# Designing a minibinder against a RelE/ParE family toxin

The target is a bacterial type II toxin-antitoxin system RelE/ParE family toxin.

Target sequence: MNLRILVSAIEDLDLGRLFYERQGEGLGAYFLNSLFSEIDSLILYAGIHRKVFGYHRLIARRFPYGVYYRVEDDEVVVVWRVLDLRRSPARIRREVEG

Starting binder sequence: MSDREELKKLAEELKEKMAKDPDSEFRRFFRLLFQRVEDVDDFSDKEVKILLALLKFIDEEVNQ

Structure prediction before any mutation:
Amino acid sequence: MNLRILVSAIEDLDLGRLFYERQGEGLGAYFLNSLFSEIDSLILYAGIHRKVFGYHRLIARRFPYGVYYRVEDDEVVVVWRVLDLRRSPARIRREVEG
Amino acid sequence: MSDREELKKLAEELKEKMAKDPDSEFRRFFRLLFQRVEDVDDFSDKEVKILLALLKFIDEEVNQ
Repeated sequence: MNLRILVSAIEDLDLGRLFYERQGEGLGAYFLNSLFSEIDSLILYAGIHRKVFGYHRLIARRFPYGVYYRVEDDEVVVVWRVLDLRRSPARIRREVEG
Repeated sequence: MSDREELKKLAEELKEKMAKDPDSEFRRFFRLLFQRVEDVDDFSDKEVKILLALLKFIDEEVNQ
């Protein structure tokens, strides 16, 4: 199983990094390391997560974030967005469906 | 183009650093981003700048 991350999800992660780093030195690094560990797990566990808005959603364990992904051609996991779940469901739907 | 060349250069430098520290917390993150460096010609200039910023962040964290 191969893993690909869209630039939109990279932008989401950078925004999250900046947000948490402003709250405390090193929290941006902790956020990124935690989120990438969750994303990396998709190499083994892709497809087991519940779908929302037409995408599988991995709920991160340490931060209130959802990783929205699809499995394409049964070979590639494509991470589309990484969004703050504290946003309203309507806003999240619009950003995921973009 | 210079941002794209800087990105490719930094990615290769980080690849060497990650090989020397296989237990680095950022190794998984680097692997995901490195895949995108090979497709960088498909990205806009803004997207290249974002990817470069994240690789620079990793580089700073690895050097601490």

All structures and effects described here come from computational prediction and scoring of the interface, not from measurement.

## Helices 2 and 3 of the binder

The first mutant makes two replacements in binder helix 3, L51Y and L54H. Both leucines rest against target I10, and L54 also reaches target D14. The mutant ranks lower than the starting design, which remains the template for further changes. It cannot be placed reliably on the target, so its contacts are unknown. Polar rings may suit the greasy surface of I10 less well than leucines do.

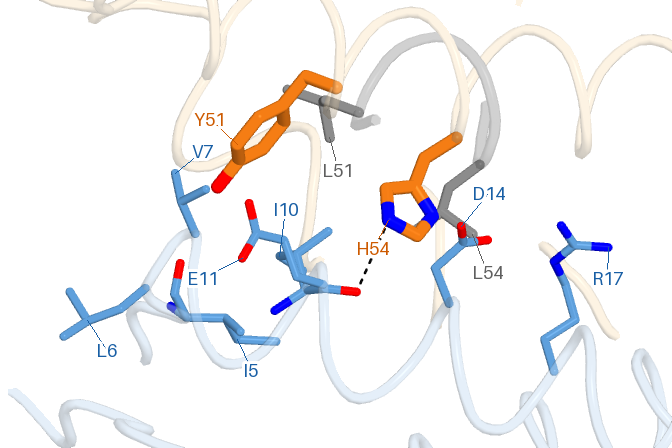
Binder replacements L54H and L51Y near target I10, E11 and D14, with old side chains in gray, new ones in orange and target residues in blue. These views use one predicted model apiece and draw its polar contacts as dashes; some don't hold up in repeat predictions, and the text doesn't count them.

I50K and F57M come next. In the template, I50 lies against target E11, and the F57 ring meets target R17, A29 and L32. Predicted affinity falls, and the binding position becomes uncertain. Lysine could in principle pair with E11, but it gives up a branched hydrophobic surface, while methionine lacks the flat face of a ring. Either loss could be responsible.

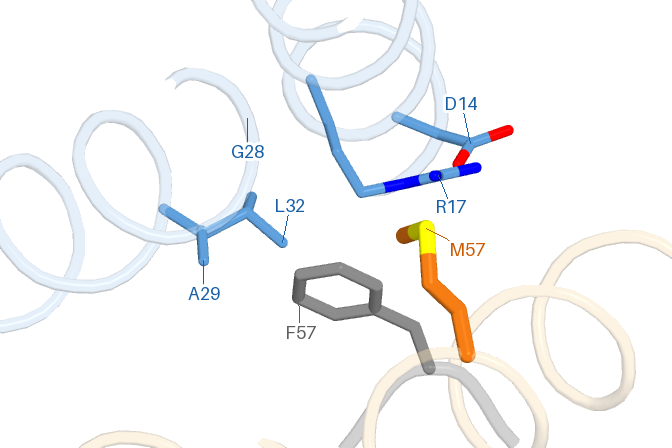
F57M near target R17, A29 and L32, with the mutant laid onto the earlier design's pose.

In helix 2, R28A removes a salt bridge with target D40, and L33D replaces a leucine that touches target I10. The pair is computed to be unfavorable, with no dependable model of the complex. Losing an ion pair and pushing a carboxylate against a hydrophobic residue are both plausible costs.

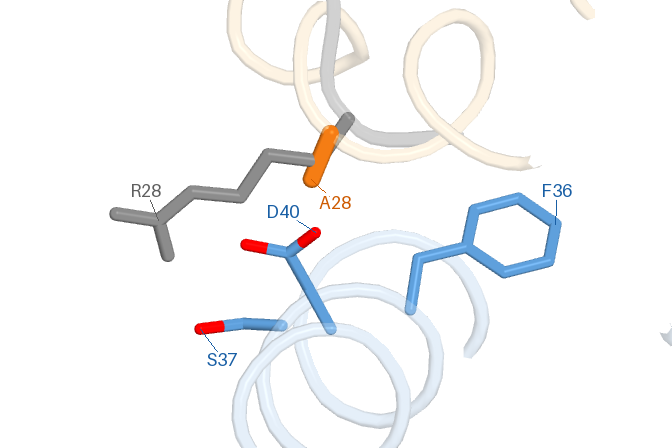
R28A beside target F36, S37 and D40.

Q35V and I50N alter a glutamine that hydrogen-bonds to the backbone of target L3 and the isoleucine beside target E11. This mutant ranks lower and finds no well-defined position. Valine cannot make the side-chain hydrogen bond, and asparagine, like lysine before it, makes position 50 polar. Both residues are also relatively poor helix formers.

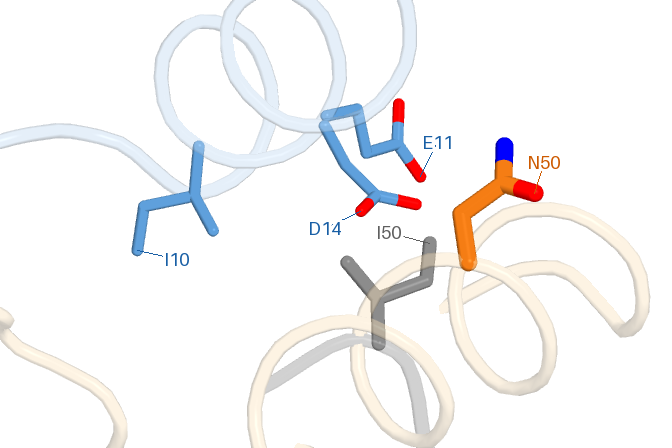
I50N beside target I10, E11 and D14.

The next mutant combines L33F, at the contact with target I10, with E47V. Binder E47 touches target V7 and sits close to the like charge of target E11. Predicted affinity drops, and the docking is again unreliable. Any relief of repulsion is apparently insufficient; the ring may crowd position 33, or valine may weaken helix 3.

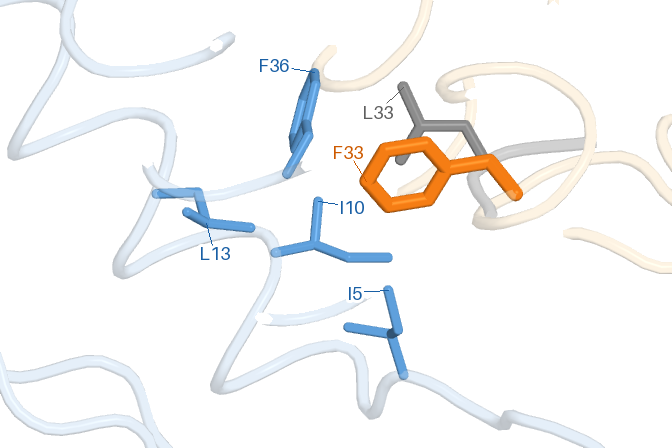
L33F among target I5, I10, L13 and F36.

## The rim of the interface

Q35M and L51I revisit the hydrogen bond to target L3 and a leucine contact with target I10. The ranking is essentially unchanged, and the template is kept. Neither new residue holds a steady contact, so both original interactions appear dispensable. In hindsight, the lost hydrogen bond alone is unlikely to explain the result of Q35V with I50N.

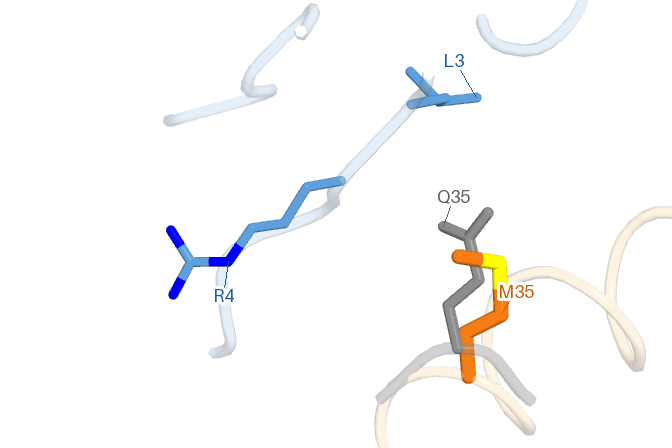
Q35M next to target L3 and R4.

F26V and F43M replace two loop phenylalanines. F26 grazes target A29 and N33, while F43 rests on target V7. Predicted affinity stays about level. V26 loses touch with the target and M43 only brushes V7, which suggests that neither ring contributes much in this template.

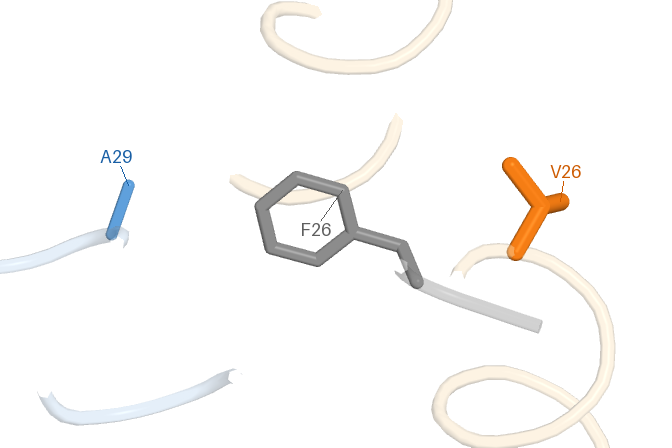
F26V near target A29.

F43M is then paired with L51F, changing residues that touch target V7 and I10, respectively. The combination is computed to be roughly neutral. M43 has no lasting contact, while F51 keeps the one with I10. Position 51 evidently has room for a ring, so size alone probably does not explain the earlier mutant carrying L51Y.

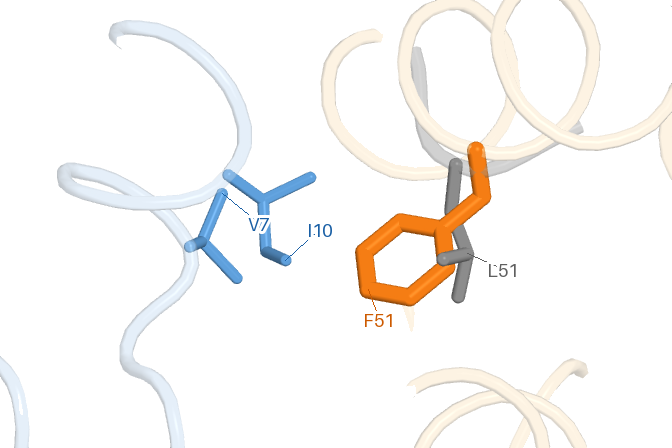
L51F beside target V7 and I10.

## The groove around target I10, L13 and F36

E38K changes a helix 2 residue with no regular target contact, and L54M changes the leucine lying across target I10 and D14. This mutant ranks higher and becomes the template. M54 keeps those contacts and extends to target L13 and L32, while binder I50 gains target V7. K38 stays clear of the target. The unbranched, flexible methionine probably fits farther into the groove, although an indirect effect of the charge reversal cannot be excluded.

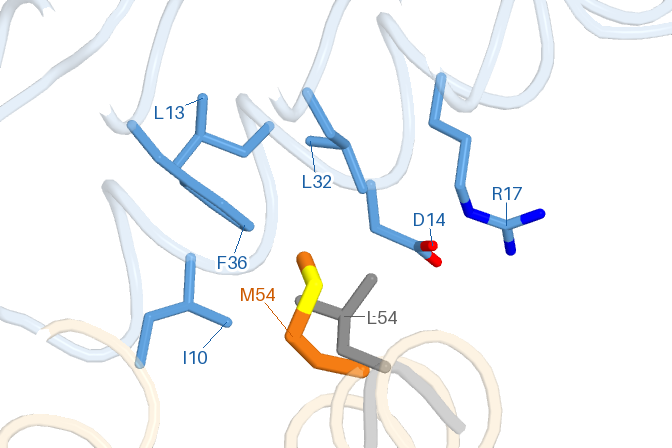
L54M among target I10, L13, D14 and L32.

F29L and L51S follow. In the new template, F29 lies against target F36, and L51 touches target I10 only lightly. Predicted affinity falls sharply. L29 still meets F36, but S51 has no steady contact, binder F43 and I50 lose target V7, and M54 loses target I10. These losses cluster around helix 3, suggesting that a hydrophobic residue at 51 helps seat that helix even when it makes little direct contact.

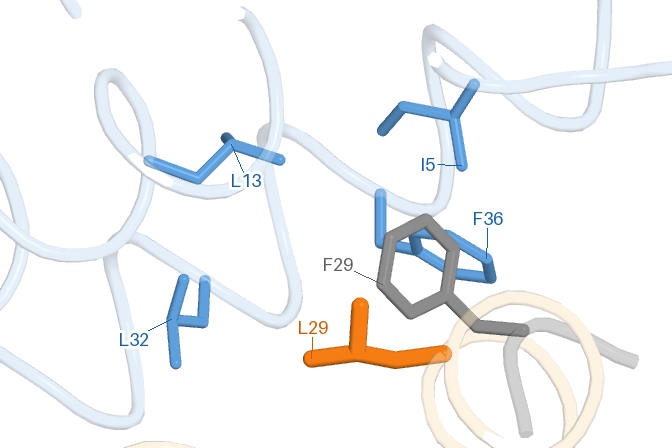
F29L near target L13, L32 and F36.

## Charged side chains and neighboring positions

K46E reverses a lysine that forms a salt bridge with target E11, and E47D shortens the glutamate against target V7. The mutant ranks about level with the template and is not carried forward. The bridge disappears, while D47 still touches V7. An exposed ion pair competes with water, which may be why this one seems worth little.

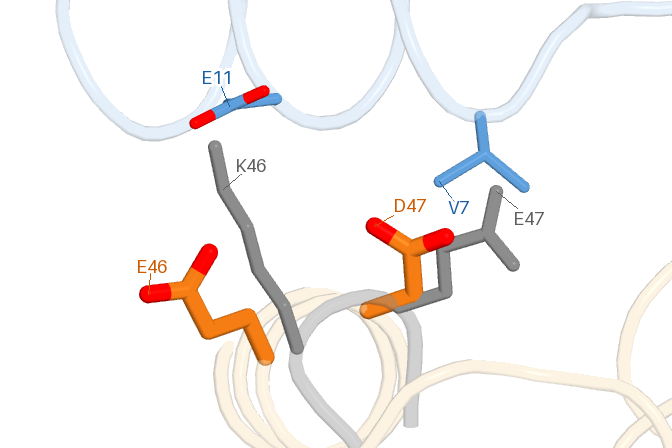
K46E and E47D near target V7 and E11.

S2T changes a residue with no steady target contact, and R36I removes a positive charge close to target R4. Predicted affinity hardly moves, so the template stands. T2 remains uninvolved, I36 settles against target I5, and binder L51 picks up target V7. Trading apparent repulsion for hydrophobic contact looks attractive, but the contacts do not explain why it brings no gain.

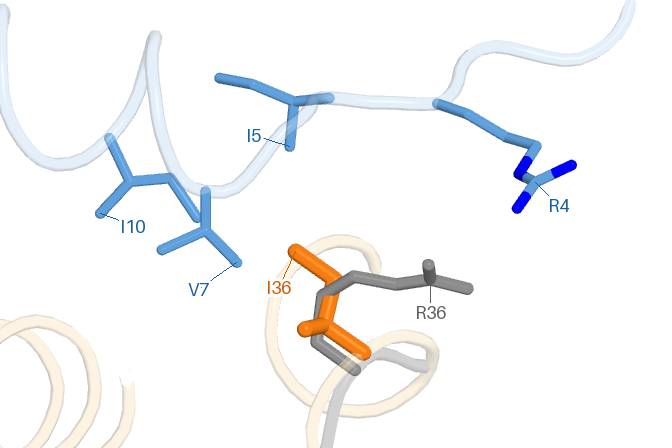
R36I beside target R4, I5, V7 and I10.

In the loop before helix 2, D23E and E25Q alter a residue that makes no regular target contact and one that skims target N33. The pair is computed to be favorable, and both replacements enter the template. E23 and Q25 show the same contacts as their predecessors, but binder F29 now reaches target L13. A subtle shift of the loop, or less negative charge near an acidic target surface, might be responsible.

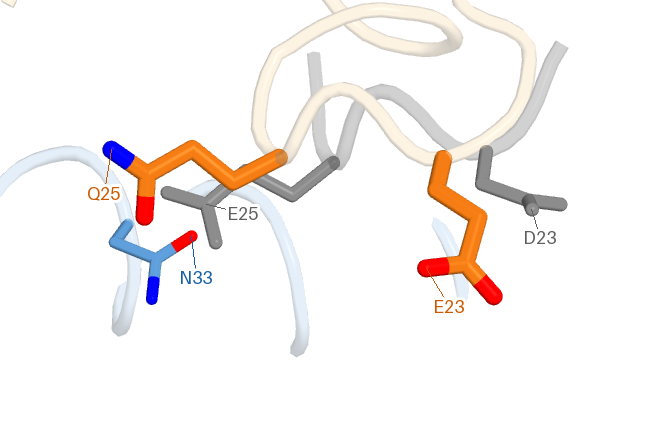
E25Q and D23E with target N33.

R36V again removes the arginine near target R4, this time with E61R, at a glutamate that lightly touches target A29. The mutant ranks lower. V36 meets target I5 and I10, binder L51 gains target I10, and R61 still only grazes A29. However, binder F29 loses target L13 and I50 loses target V7. The new contacts may come at the expense of the fit elsewhere, though the role of each replacement is unresolved.

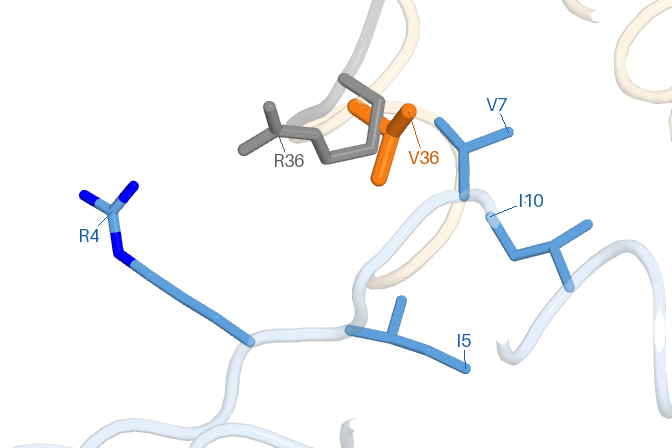
R36V near target R4, I5 and I10.

## Around target D14, R17 and L32

M18F, F34Y and A53S are made together. Neither M18 nor F34 holds a target contact, and A53 just brushes target D14. Predicted affinity rises, making this the template. S53 forms a hydrogen bond to D14, while F18 and Y34 stay off the interface, and binder R28 loses its close packing with target D40. A small hydroxyl suits a neighboring carboxylate and offers the most direct explanation, but the other replacements may help through the binder's fold.

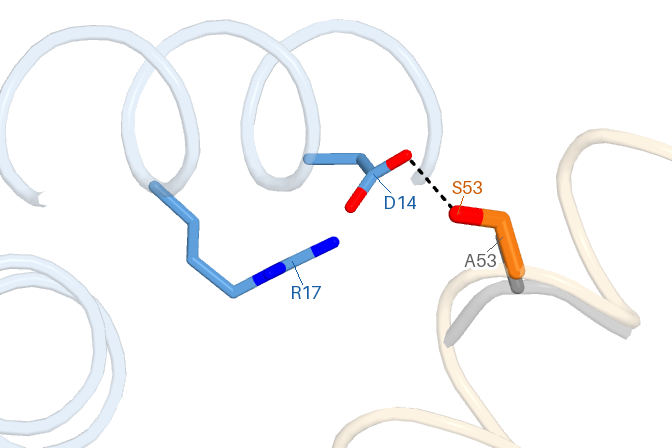
A53S beside target D14 and R17.

K46M and F57L replace the lysine bridging to target E11 and the ring against target R17, A29 and L32. This combination is computed to be strongly unfavorable. M46 makes no steady contact, and L57 keeps R17 and L32 but no longer reaches A29. Binder R28 also loses target F36, and the hydrogen bond from S53 disappears. Because the salt bridge was lost earlier at little cost, the missing ring is the likelier cause.

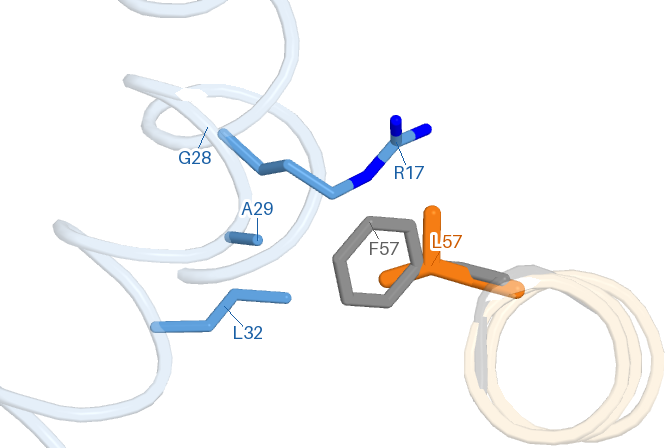
F57L among target R17, G28, A29 and L32.

F43D and F57E put acids in place of the ring on target V7 and the ring on target R17, A29 and L32. The mutant ranks far lower, and no trustworthy complex emerges. Glutamate might pair with R17, but both new charges would face nonpolar surfaces, where shedding their water is probably costly.

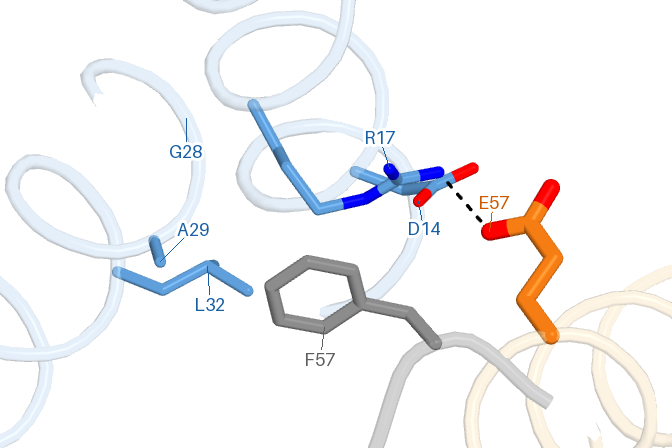
F57E near target D14, R17, A29 and L32.

S24H changes a loop residue with no steady target contact, and F29L returns, now replacing a ring that touches target L13, L32 and F36. Predicted affinity rises, and both replacements are kept. H24 stays off the target. L29 gives up L13 but retains L32 and F36, while binder F26 settles against target A29. The smaller side chain or the altered loop may let F26 move closer. Leucine is thus acceptable at 29, which points to L51S in the earlier sharp fall, although the templates differ.

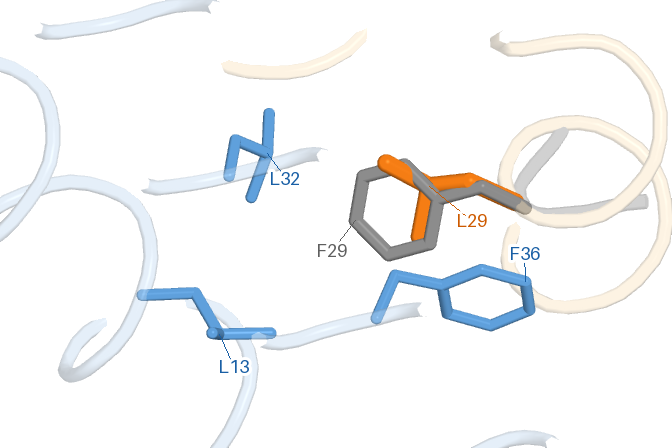
F29L beside target L13, L32 and F36.

## What the target asks of a binder

This last mutant is the best overall. It ranks far higher than the starting design and has a confidently predicted interface. It carries M18F, D23E, S24H, E25Q, F29L, F34Y, E38K, A53S and L54M.

Final binder sequence: MSDREELKKLAEELKEKFAKDPEHQFRRLFRLLYQRVKDVDDFSDKEVKILLSMLKFIDEEVNQ

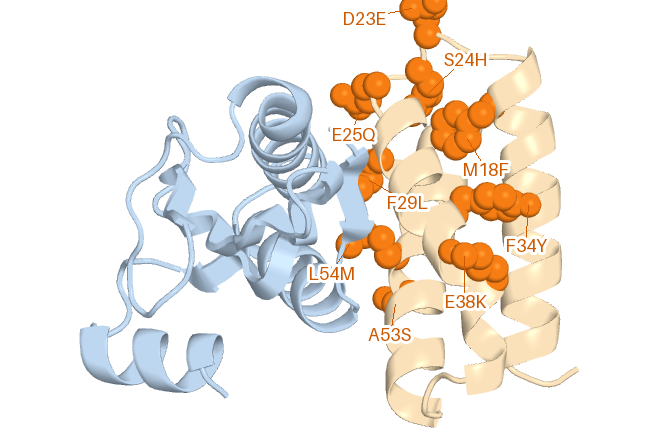
The final complex, with the target in pale blue, the binder in pale orange and side chains that differ from the start as orange spheres.

The predictions favor a continuous hydrophobic face, although no replacement was tested alone. On binder helix 3, this means isoleucine at 50 against target V7, I10 and E11, a flexible methionine at 54 reaching target I10, L13, D14 and L32, and phenylalanine at 57 against target R17, A29 and L32. Position 51 appears to need a hydrophobic supporting residue. On helix 2, leucines at 29, 32 and 33 together cover target L3, I5, I10, L32 and F36, with binder F26 adjoining at target A29.

Polar partners belong at the edges in the favored design: serine at 53 for target D14, and arginine at 28 for target D40. Binder R36 can stay despite the nearby target R4, and in the final model it hydrogen-bonds to the backbone of target I5. The predictions are more forgiving at binder positions 35 and 46, and accept methionine at 43. They disfavor designs that replace the ring at 57 or put charged or polar side chains at 33, 43, 50, 51 or 54.